Mutating an antibody Fv against a DUF5634 family protein

The target is a DUF5634 family protein from Paraliobacillus, possibly a single domain of it: MKIRMRNQLIENLELSIPQLSNKYHFDSMTTYLAKGQADSLYIGYKITVNTRNYYVYLPFMSYSEEALIPLTPIWTLQSENYKGPSFRGFDHLDNCLDALDQSGKDNSINQAI

The starting Fv, with heavy (H:) and light (L:) chains each numbered sequentially: VH: QVQLVQSGAEVKKPGASVKVSCKASGYTFTSYPMHWVRQAPGQGLEYMGWINPKSGNTNYAQKFQGRVTMTRDTSISTVYMEVRRLRSDDTAVYYCATLRGLDLVWGQGTLVTVSS VL: DIVMTQSPSSLSASVGDRVTITCRASQNIRTELHWYQHEPGKAPKLLIYAASFLQGGVTSRFSGSGSGTDFTLTISTLQPEDFATYYCLQKFSLLITFGGGTKVDIK

Structure prediction before any mutation:
């Protein structure tokens, strides 16, 4: 069980934005934090592509006010639209971002329905 | 240290244009959209729009569509915001801001006064 | 554009009072609602981010709640330094929009 400090985690995610945004053609990429189910926290990135928001995050449990415990190493990709694509789990952030980048270029989400 | 430094105060006549600059330092300029916000005397904050410095893409709030133009020069990490056909109710302090982390970093503001 | 409706537009309260300010979005913005304190002549100061998270260095007298369209900022025990104007701000859209503000006057 590895405890992560929230402010340090957010800072580390922020430091990666220039390299990640240089690799991909997103309109915006920002650090994201939200309350999830059952007192969990979702931490990762909010990405805007063609006026649509996408959320790429890992779930954490609060150990204390600032200390977090990772729940799973599986990244979730979620669209802003409740009628959009279902959640998808990825072992690595790069796979999550690659899937999002490909979807924006090929409109592949439409064909999967 | 992230810093946004804006051009100085301006006095303009109705019908003229004004172009305010915002020079960024201390972060990767092209990785973060730049936002513009103004505050008229005695009024609240009013959002104007954003520019993506990497692509040059812009999106303007509906009120300002057609009167505002945002541009950038990536070689000097600078964004420009121009308001055309100025009216007296365009008198305001104009701010640039960028979102880094979970908070906005603001420029110092530029007072634009429109008077006859 | 996402319209943010903030109320009340102003209020007067005594030191020690509990103050509640509300903000309503014209569409579901999840929890992407932030609260700022603004004093004339200064840059706005972030108080609460993502609806309910207290920004570092901000007194715990401030708290936030809500999701979807309805959000609340609470000052548990008003102090003289809390004299300011408060804004809600949504970052769900890149076209960030603000509520009209709530001016808090200390009696």
């Amino acid at each position: 069980m590895k405890i992560r400090m929230r402010n340090q985690l957010i800072e580390n995610l922020e430091l990666s934005i220039p390299q990640l945004s240089n690799k991909y053609h997103f309109d915006s990429m920002t650090t994201y934090l939200a309350k999830g189910q059952a007192d969990s926290l979702y931490i990762g990135y909010k990405i805007t592509v063609n006026t649509r928001n996408y959320y790429v995050y890992l779930p954490f449990m609060s150990y204390s006010e600032e200390a977090l415990i990772p729940l799973t190493p599986i990244w979730t990709l979620q669209s802003e639209n409740y009628k959009g694509p279902s959640f998808r789990g990825f072992d690595h952030l790069d796979n999550c971002l690659d899937a999002l980048d490909q979807s924006g270029k090929d409109n592949s989400i439409n064909q999967a329905i | 240290q992230v810093q946004l430094v804006q051009s100085g105060a301006e006095v303009k006549k109705p019908g003229a244009s004004v172009k305010v600059s915002c020079k960024a330092s201390g972060y990767t300029f092209t990785s973060y959209p730049m936002h513009w916000v103004r505050q008229a005397p005695g009024q609240g904050l009013e959002y104007m729009g954003w520019i993506n410095p990497k692509s040059g893409n812009t999106n303007y709030a509906q009120k300002f569509q057609g009167r505002v133009t945002m541009t950038r020069d990536t070689s000097i990490s600078t964004v420009y915001m121009e308001v055309r056909r100025l009216r007296s109710d365009d008198t305001a302090v104009y701010y640039c801001a960028t979102l880094r982390g979970l908070d906005l970093v603001w420029g110092q503001g530029t007072l634009v006064t429109v008077s006859s | 554009d996402i319209v943010m409706t903030q109320s009340p537009s102003s209020l007067s309260a005594s030191v020690g009072d509990r103050v509640t300010i509300t903000c309503r979005a014209s569409q579901n913005i999840r929890t992407e609602l932030h609260w700022y304190q603004h004093e004339p002549g200064k840059a706005p100061k972030l108080l609460i981010y993502a609806a309910s998270f207290l920004q570092g260095g901000v007194t715990s007298r401030f708290s936030g709640s809500g999701s979807g369209t309805d959000f609340t900022l609470t000052i548990s025990t008003l102090q003289p330094e809390d004299f300011a104007t408060y804004y809600c701000l949504q970052k769900f859209s890149l076209l960030i929009t603000f509520g009209g503000g709530t001016k808090v006057d200390i009696k």

Every structure and binding effect described here is computed, and none has been measured.

1. How does the mutant with H:N52M and L:F53I compare with its parent, the starting design? Result: It is predicted to fall far short. In the parent, H:N52 in CDR-H2 hydrogen-bonds to the backbone of target D27, and L:F53 in CDR-L2 lies against target L33, A34, K35 and L41. Methionine lacks the amide, and isoleucine the broad ring. The mutant has no reliable pose, so either loss could be responsible.

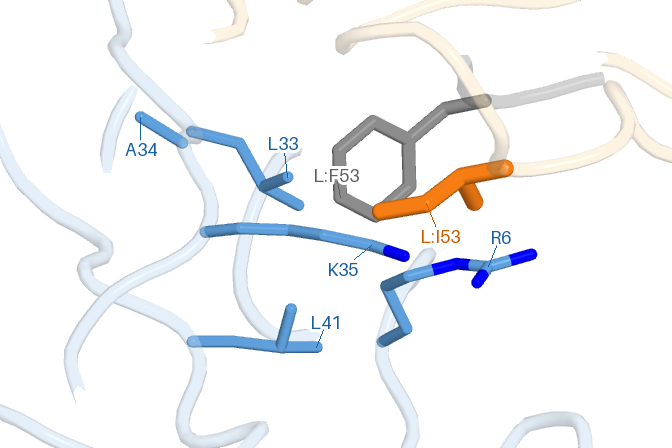
L:F53I near target L33, A34, K35 and L41, with the old side chain gray, the new one orange and target residues blue. Only one of the repeated predictions is pictured each time, with dashes for its possible hydrogen bonds; the text follows the consensus of the predictions, so the two can differ.

2. Do H:T28S, L:K91W and L:L94Y improve binding, or are they a liability? Result: They are a large predicted liability. H:T28 normally touches target P18. In CDR-L3, the backbone of L:K91 bonds to target K46, while L:L94 rests on S28 and T48. Two bulky rings may crowd this loop, though the mutant's placement is too uncertain to tell.

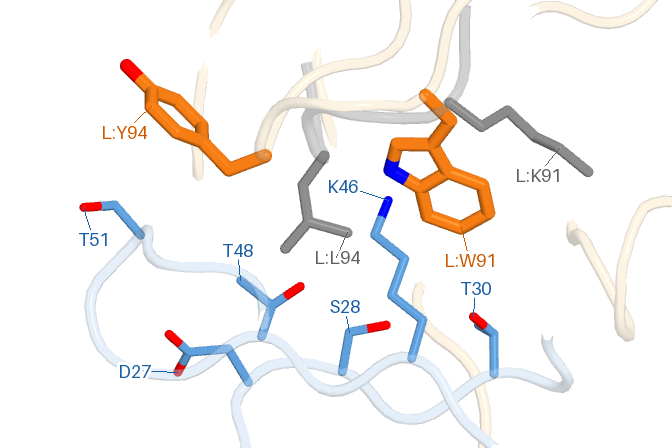
L:K91W and L:L94Y, overlaid on the parent's pose, near target S28, K46 and T48.

3. What is the likely effect of H:R100H with L:F53E? Result: Likely a large loss in binding, with no trustworthy pose. H:R100 in CDR-H3 lies against target E14, and histidine is shorter and mostly uncharged. Glutamate at L:53 puts a charge on a largely nonpolar patch, a cost that nearby target K35 may not repay.

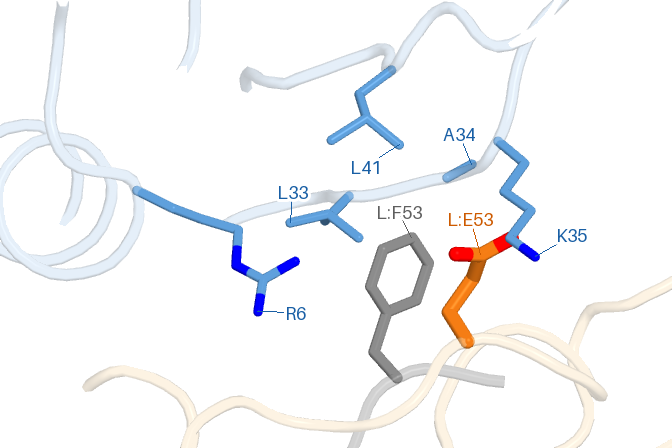
L:F53E, overlaid on the parent's pose, near target L33, K35 and L41.

4. How does the H:Y32F, L:F53W mutant compare with the parent? Result: It falls short in predicted affinity. Both positions stay aromatic, yet the model cannot place the mutant with confidence. H:Y32 in CDR-H1 contacts target E14 and I17 and hydrogen-bonds to E14. Phenylalanine has no hydroxyl to offer, and tryptophan may be too large for the L:53 site.

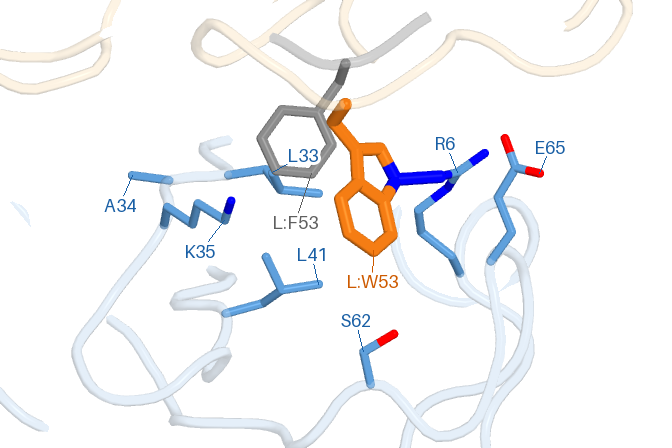
L:F53W near target L33, A34, K35 and L41.

5. Do L:E32I and L:L94H help or hurt? Result: They are predicted to hurt greatly, leaving the pose unresolved. L:E32 in CDR-L1 forms a salt bridge with target K46 and a hydrogen bond with Y55, and isoleucine can make neither. Histidine also brings polarity to the spot where L:L94 meets target S28 and T48.

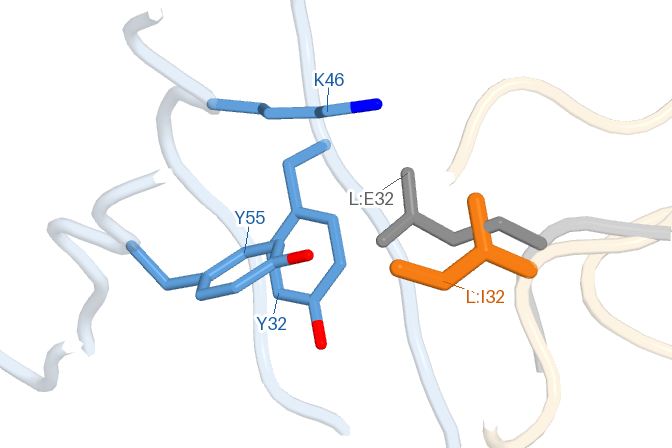
L:E32I, overlaid on the parent's pose, near target Y32, K46 and Y55.

6. What should we expect from H:Y32R, L:Y49W and L:A50V? Result: Likely a large loss in binding. Arginine might pair with target E14, but it gives up the ring that lies on I17. Framework residue L:Y49 leans on target L33, which L:A50 only grazes. Enlarging both could cause crowding, but there is no dependable pose to confirm it.

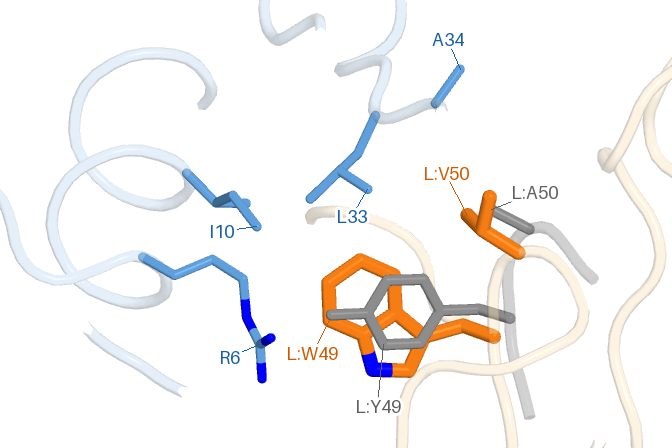
L:Y49W and L:A50V near target R6, I10, L33 and A34.

7. How does the conservative pair H:S31T and L:R30K compare with the parent? Result: It is predicted to fall short, and its pose is uncertain. H:S31 hydrogen-bonds to target S21, while L:R30 lies on target Y55 and bonds to Q78. Lysine keeps the charge but loses the flat guanidinium group, and threonine adds a branch. Shape may matter at either site.

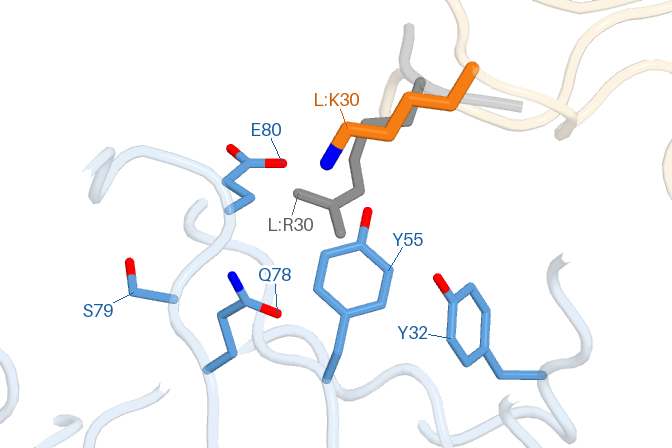
L:R30K near target Y55, Q78 and E80.

8. Are H:P33Y and L:R30G an improvement or a liability? Result: A large liability in the prediction, with no settled pose. Glycine removes the side chain that reaches target Y55 and Q78. H:P33 only skims target D27 and S28, and there may be no room there for tyrosine.

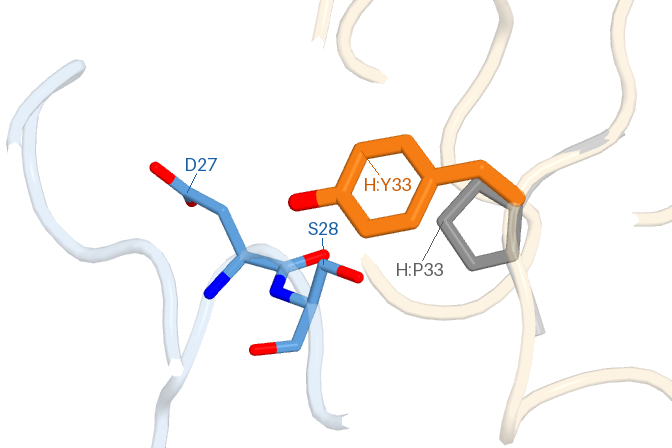
H:P33Y, overlaid on the parent's pose, near target D27 and S28.

9. What is the likely effect of H:G101P, L:F53D and L:F92V? Result: Likely a large loss in binding. The backbone of H:G101 hydrogen-bonds to target E14, and proline has no amide hydrogen to donate. Aspartate removes the L:53 ring. L:F92 touches target E80 and makes backbone bonds to K46 and N53, which branched valine might disturb. Without a credible pose, these explanations remain inferences.

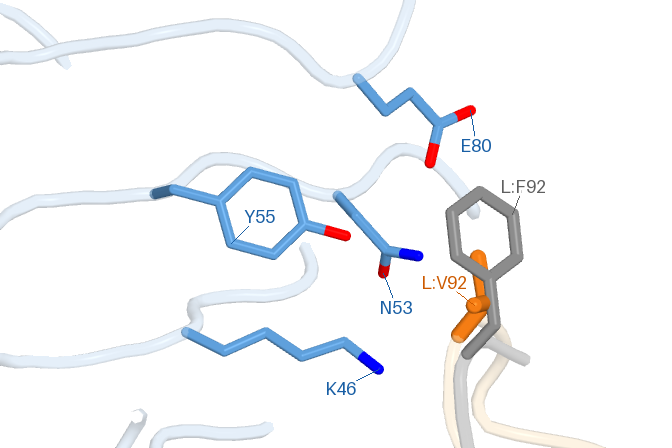
L:F92V, overlaid on the parent's pose, near target K46, N53 and E80.

10. How does the H:L99Q, L:I96F mutant compare with the parent? Result: It outperforms the parent in predicted affinity. H:Q99 lies on target T30 just as leucine did, and L:96 has no lasting target contact before or after. The gains appear elsewhere: H:R100 forms a salt bridge with target E14, and H:K54 bonds to the backbone of N22. The mutations may help indirectly by settling the loops. Both carry forward into the new parent.

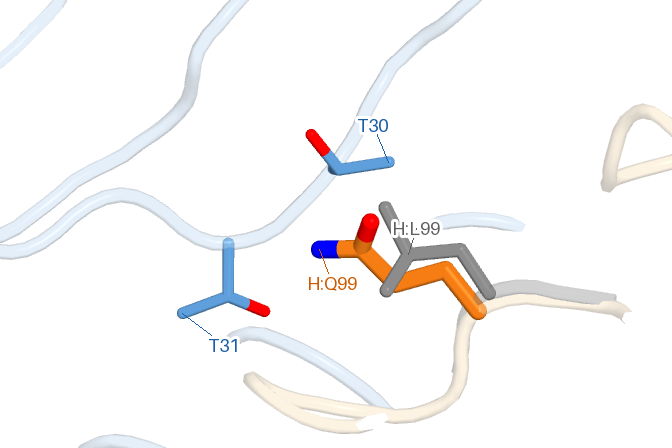
H:L99Q near target T30 and T31.

11. Do H:S31D, H:N57A and L:F53L improve on this new parent, or are they a liability? Result: They are a large predicted liability, and no clear pose emerges. H:S31 touches target P18 and bonds to S21, where a charge may fit poorly. H:N57 has little contact with target D27 to lose. Leucine keeps L:53 nonpolar but may cover its patch less well than phenylalanine.

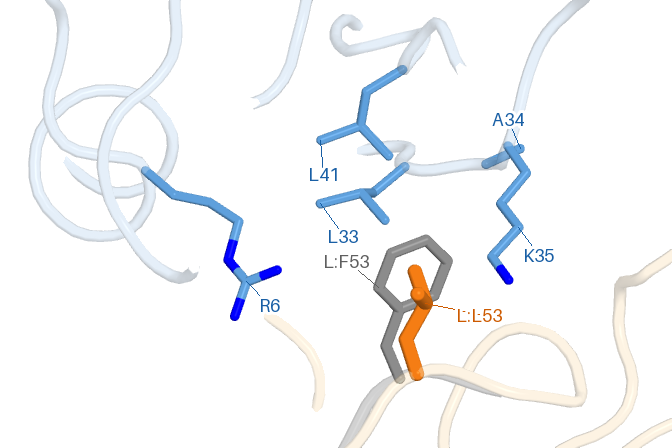
L:F53L, overlaid on the parent's pose, near target L33, A34, K35 and L41.

12. What is the likely effect of H:L102Q, L:T31D and L:S52D? Result: Likely a gain in binding. H:L102 only brushes target I10 and T31, whereas glutamine hydrogen-bonds to both the side chain and backbone of T31. L:D52 turns a glancing contact with target K35 into a salt bridge, while L:D31 stays marginal. H:N52 also gains a bond to target D27, though L:Y49 loses its packing on L33. The new polar pairings plausibly explain the gain, and all three mutations join the parent.

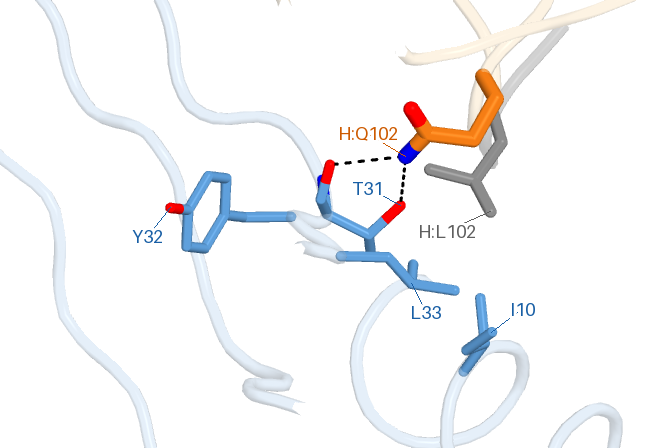
H:L102Q near target I10, T31, Y32 and L33.

13. How does the mutant with H:S31G, H:Y32W and H:G101D compare with the parent? Result: It is predicted to fall far short. Tryptophan extends the H:32 contact from target I17 to E14 and P18, but glycine at H:31 loosens the contact with P18. H:D101 keeps the backbone bond to target E14 and adds a bond to T31, yet puts a negative charge beside E14. That repulsion may outweigh the added contacts.

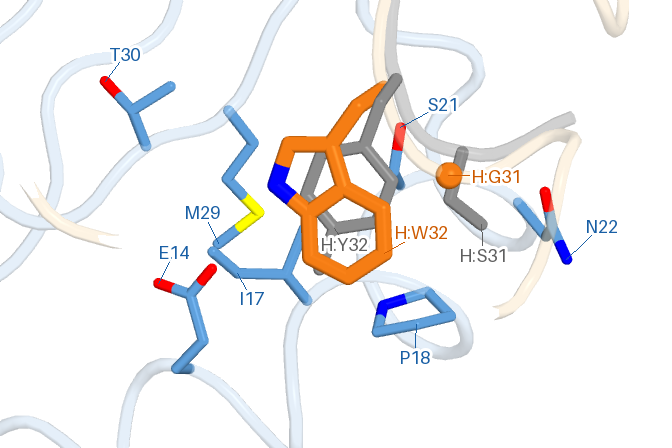
H:Y32W and H:S31G near target E14, I17, P18 and S21.

14. Do H:P33L and H:G101L help or hurt? Result: They improve predicted binding. H:L101 keeps the backbone bond to target E14 and adds packing against I10, E11 and E14 on the helix. Unlike proline it retains the amide hydrogen, and unlike aspartate it is uncharged. H:L33 makes less contact with target S28 than proline did, so H:L101 is the likelier contributor. Elsewhere, H:Y32 packs against target E14 and L:Y49 regains L33, while H:W50 leaves D27 and H:N52 shifts its bond to that residue's backbone. Both mutations are kept.

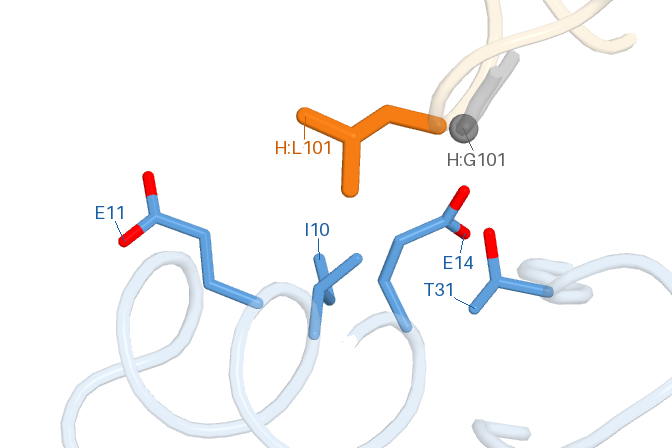
H:G101L near target I10, E11, E14 and T31.

15. What is the likely effect of H:T28S, L:D52E and L:F92L? Result: Likely no real change in binding, so the parent stands. H:S28 still touches target P18, which suggests that the light-chain mutations caused the loss in mutant 2. L:E52 contacts target K35 without the salt bridge, and L:L92 keeps its backbone bonds but leaves E80. H:N52 loses its bond to target D27, and L:R30 trades its bond to Q78 for a salt bridge with E80, which may offset the losses.

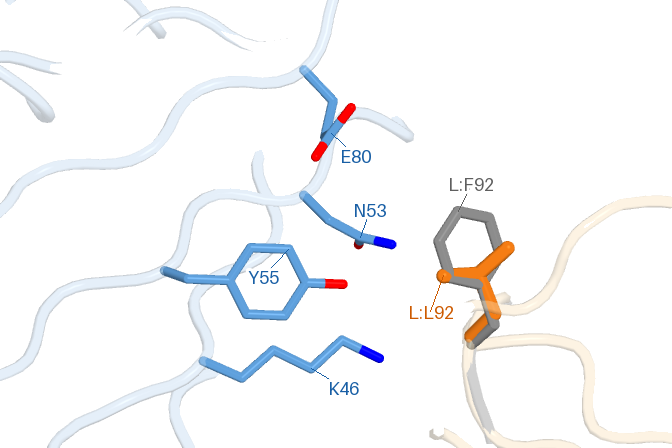
L:F92L near target K46, N53, Y55 and E80.

The best design is mutant 14, which carries H:P33L, H:L99Q, H:G101L, H:L102Q, L:T31D, L:S52D and L:I96F. It has a confidently modelled interface and is predicted to bind far better than the start.

Its sequence is: VH: QVQLVQSGAEVKKPGASVKVSCKASGYTFTSYLMHWVRQAPGQGLEYMGWINPKSGNTNYAQKFQGRVTMTRDTSISTVYMEVRRLRSDDTAVYYCATQRLQDLVWGQGTLVTVSS VL: DIVMTQSPSSLSASVGDRVTITCRASQNIRDELHWYQHEPGKAPKLLIYAADFLQGGVTSRFSGSGSGTDFTLTISTLQPEDFATYYCLQKFSLLFTFGGGTKVDIK

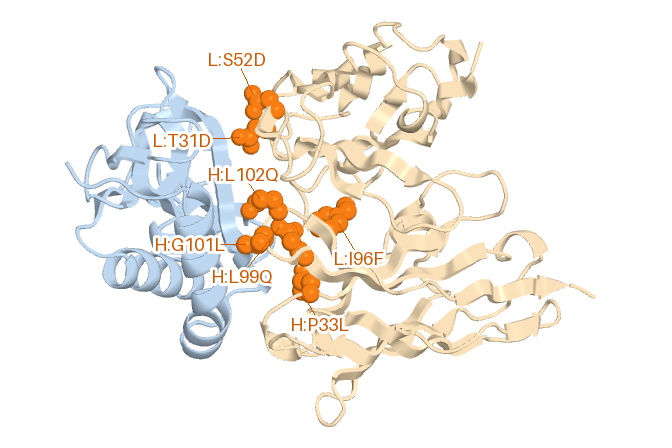
The final complex, with the target pale blue, the binder pale orange and side chains that differ from the start as orange spheres.

What, then, does this target want? Along its helix, the predictions favor tyrosine at H:32 and arginine at H:100 to engage target E14, with a nonpolar side chain and a free backbone amide at H:101. On its strands, they favor polar partners: H:N52 for target D27, H:Q102 for T31, L:D52 for K35, L:E32 for K46 and Y55, and L:R30 for Q78. Nonpolar cover comes from L:Y49 and L:F53 around target L33, and from L:L94 on S28 and T48, while the L:91 and L:92 backbones hold K46.

Because mutations always came in groups, these preferences are inferences. The predictions argue against proline or an acid at H:101 and bulky rings at L:91 and L:94. They also favor leaving H:S31, H:Y32, L:R30 and L:F53 alone, since every mutant that replaced one of them fared worse.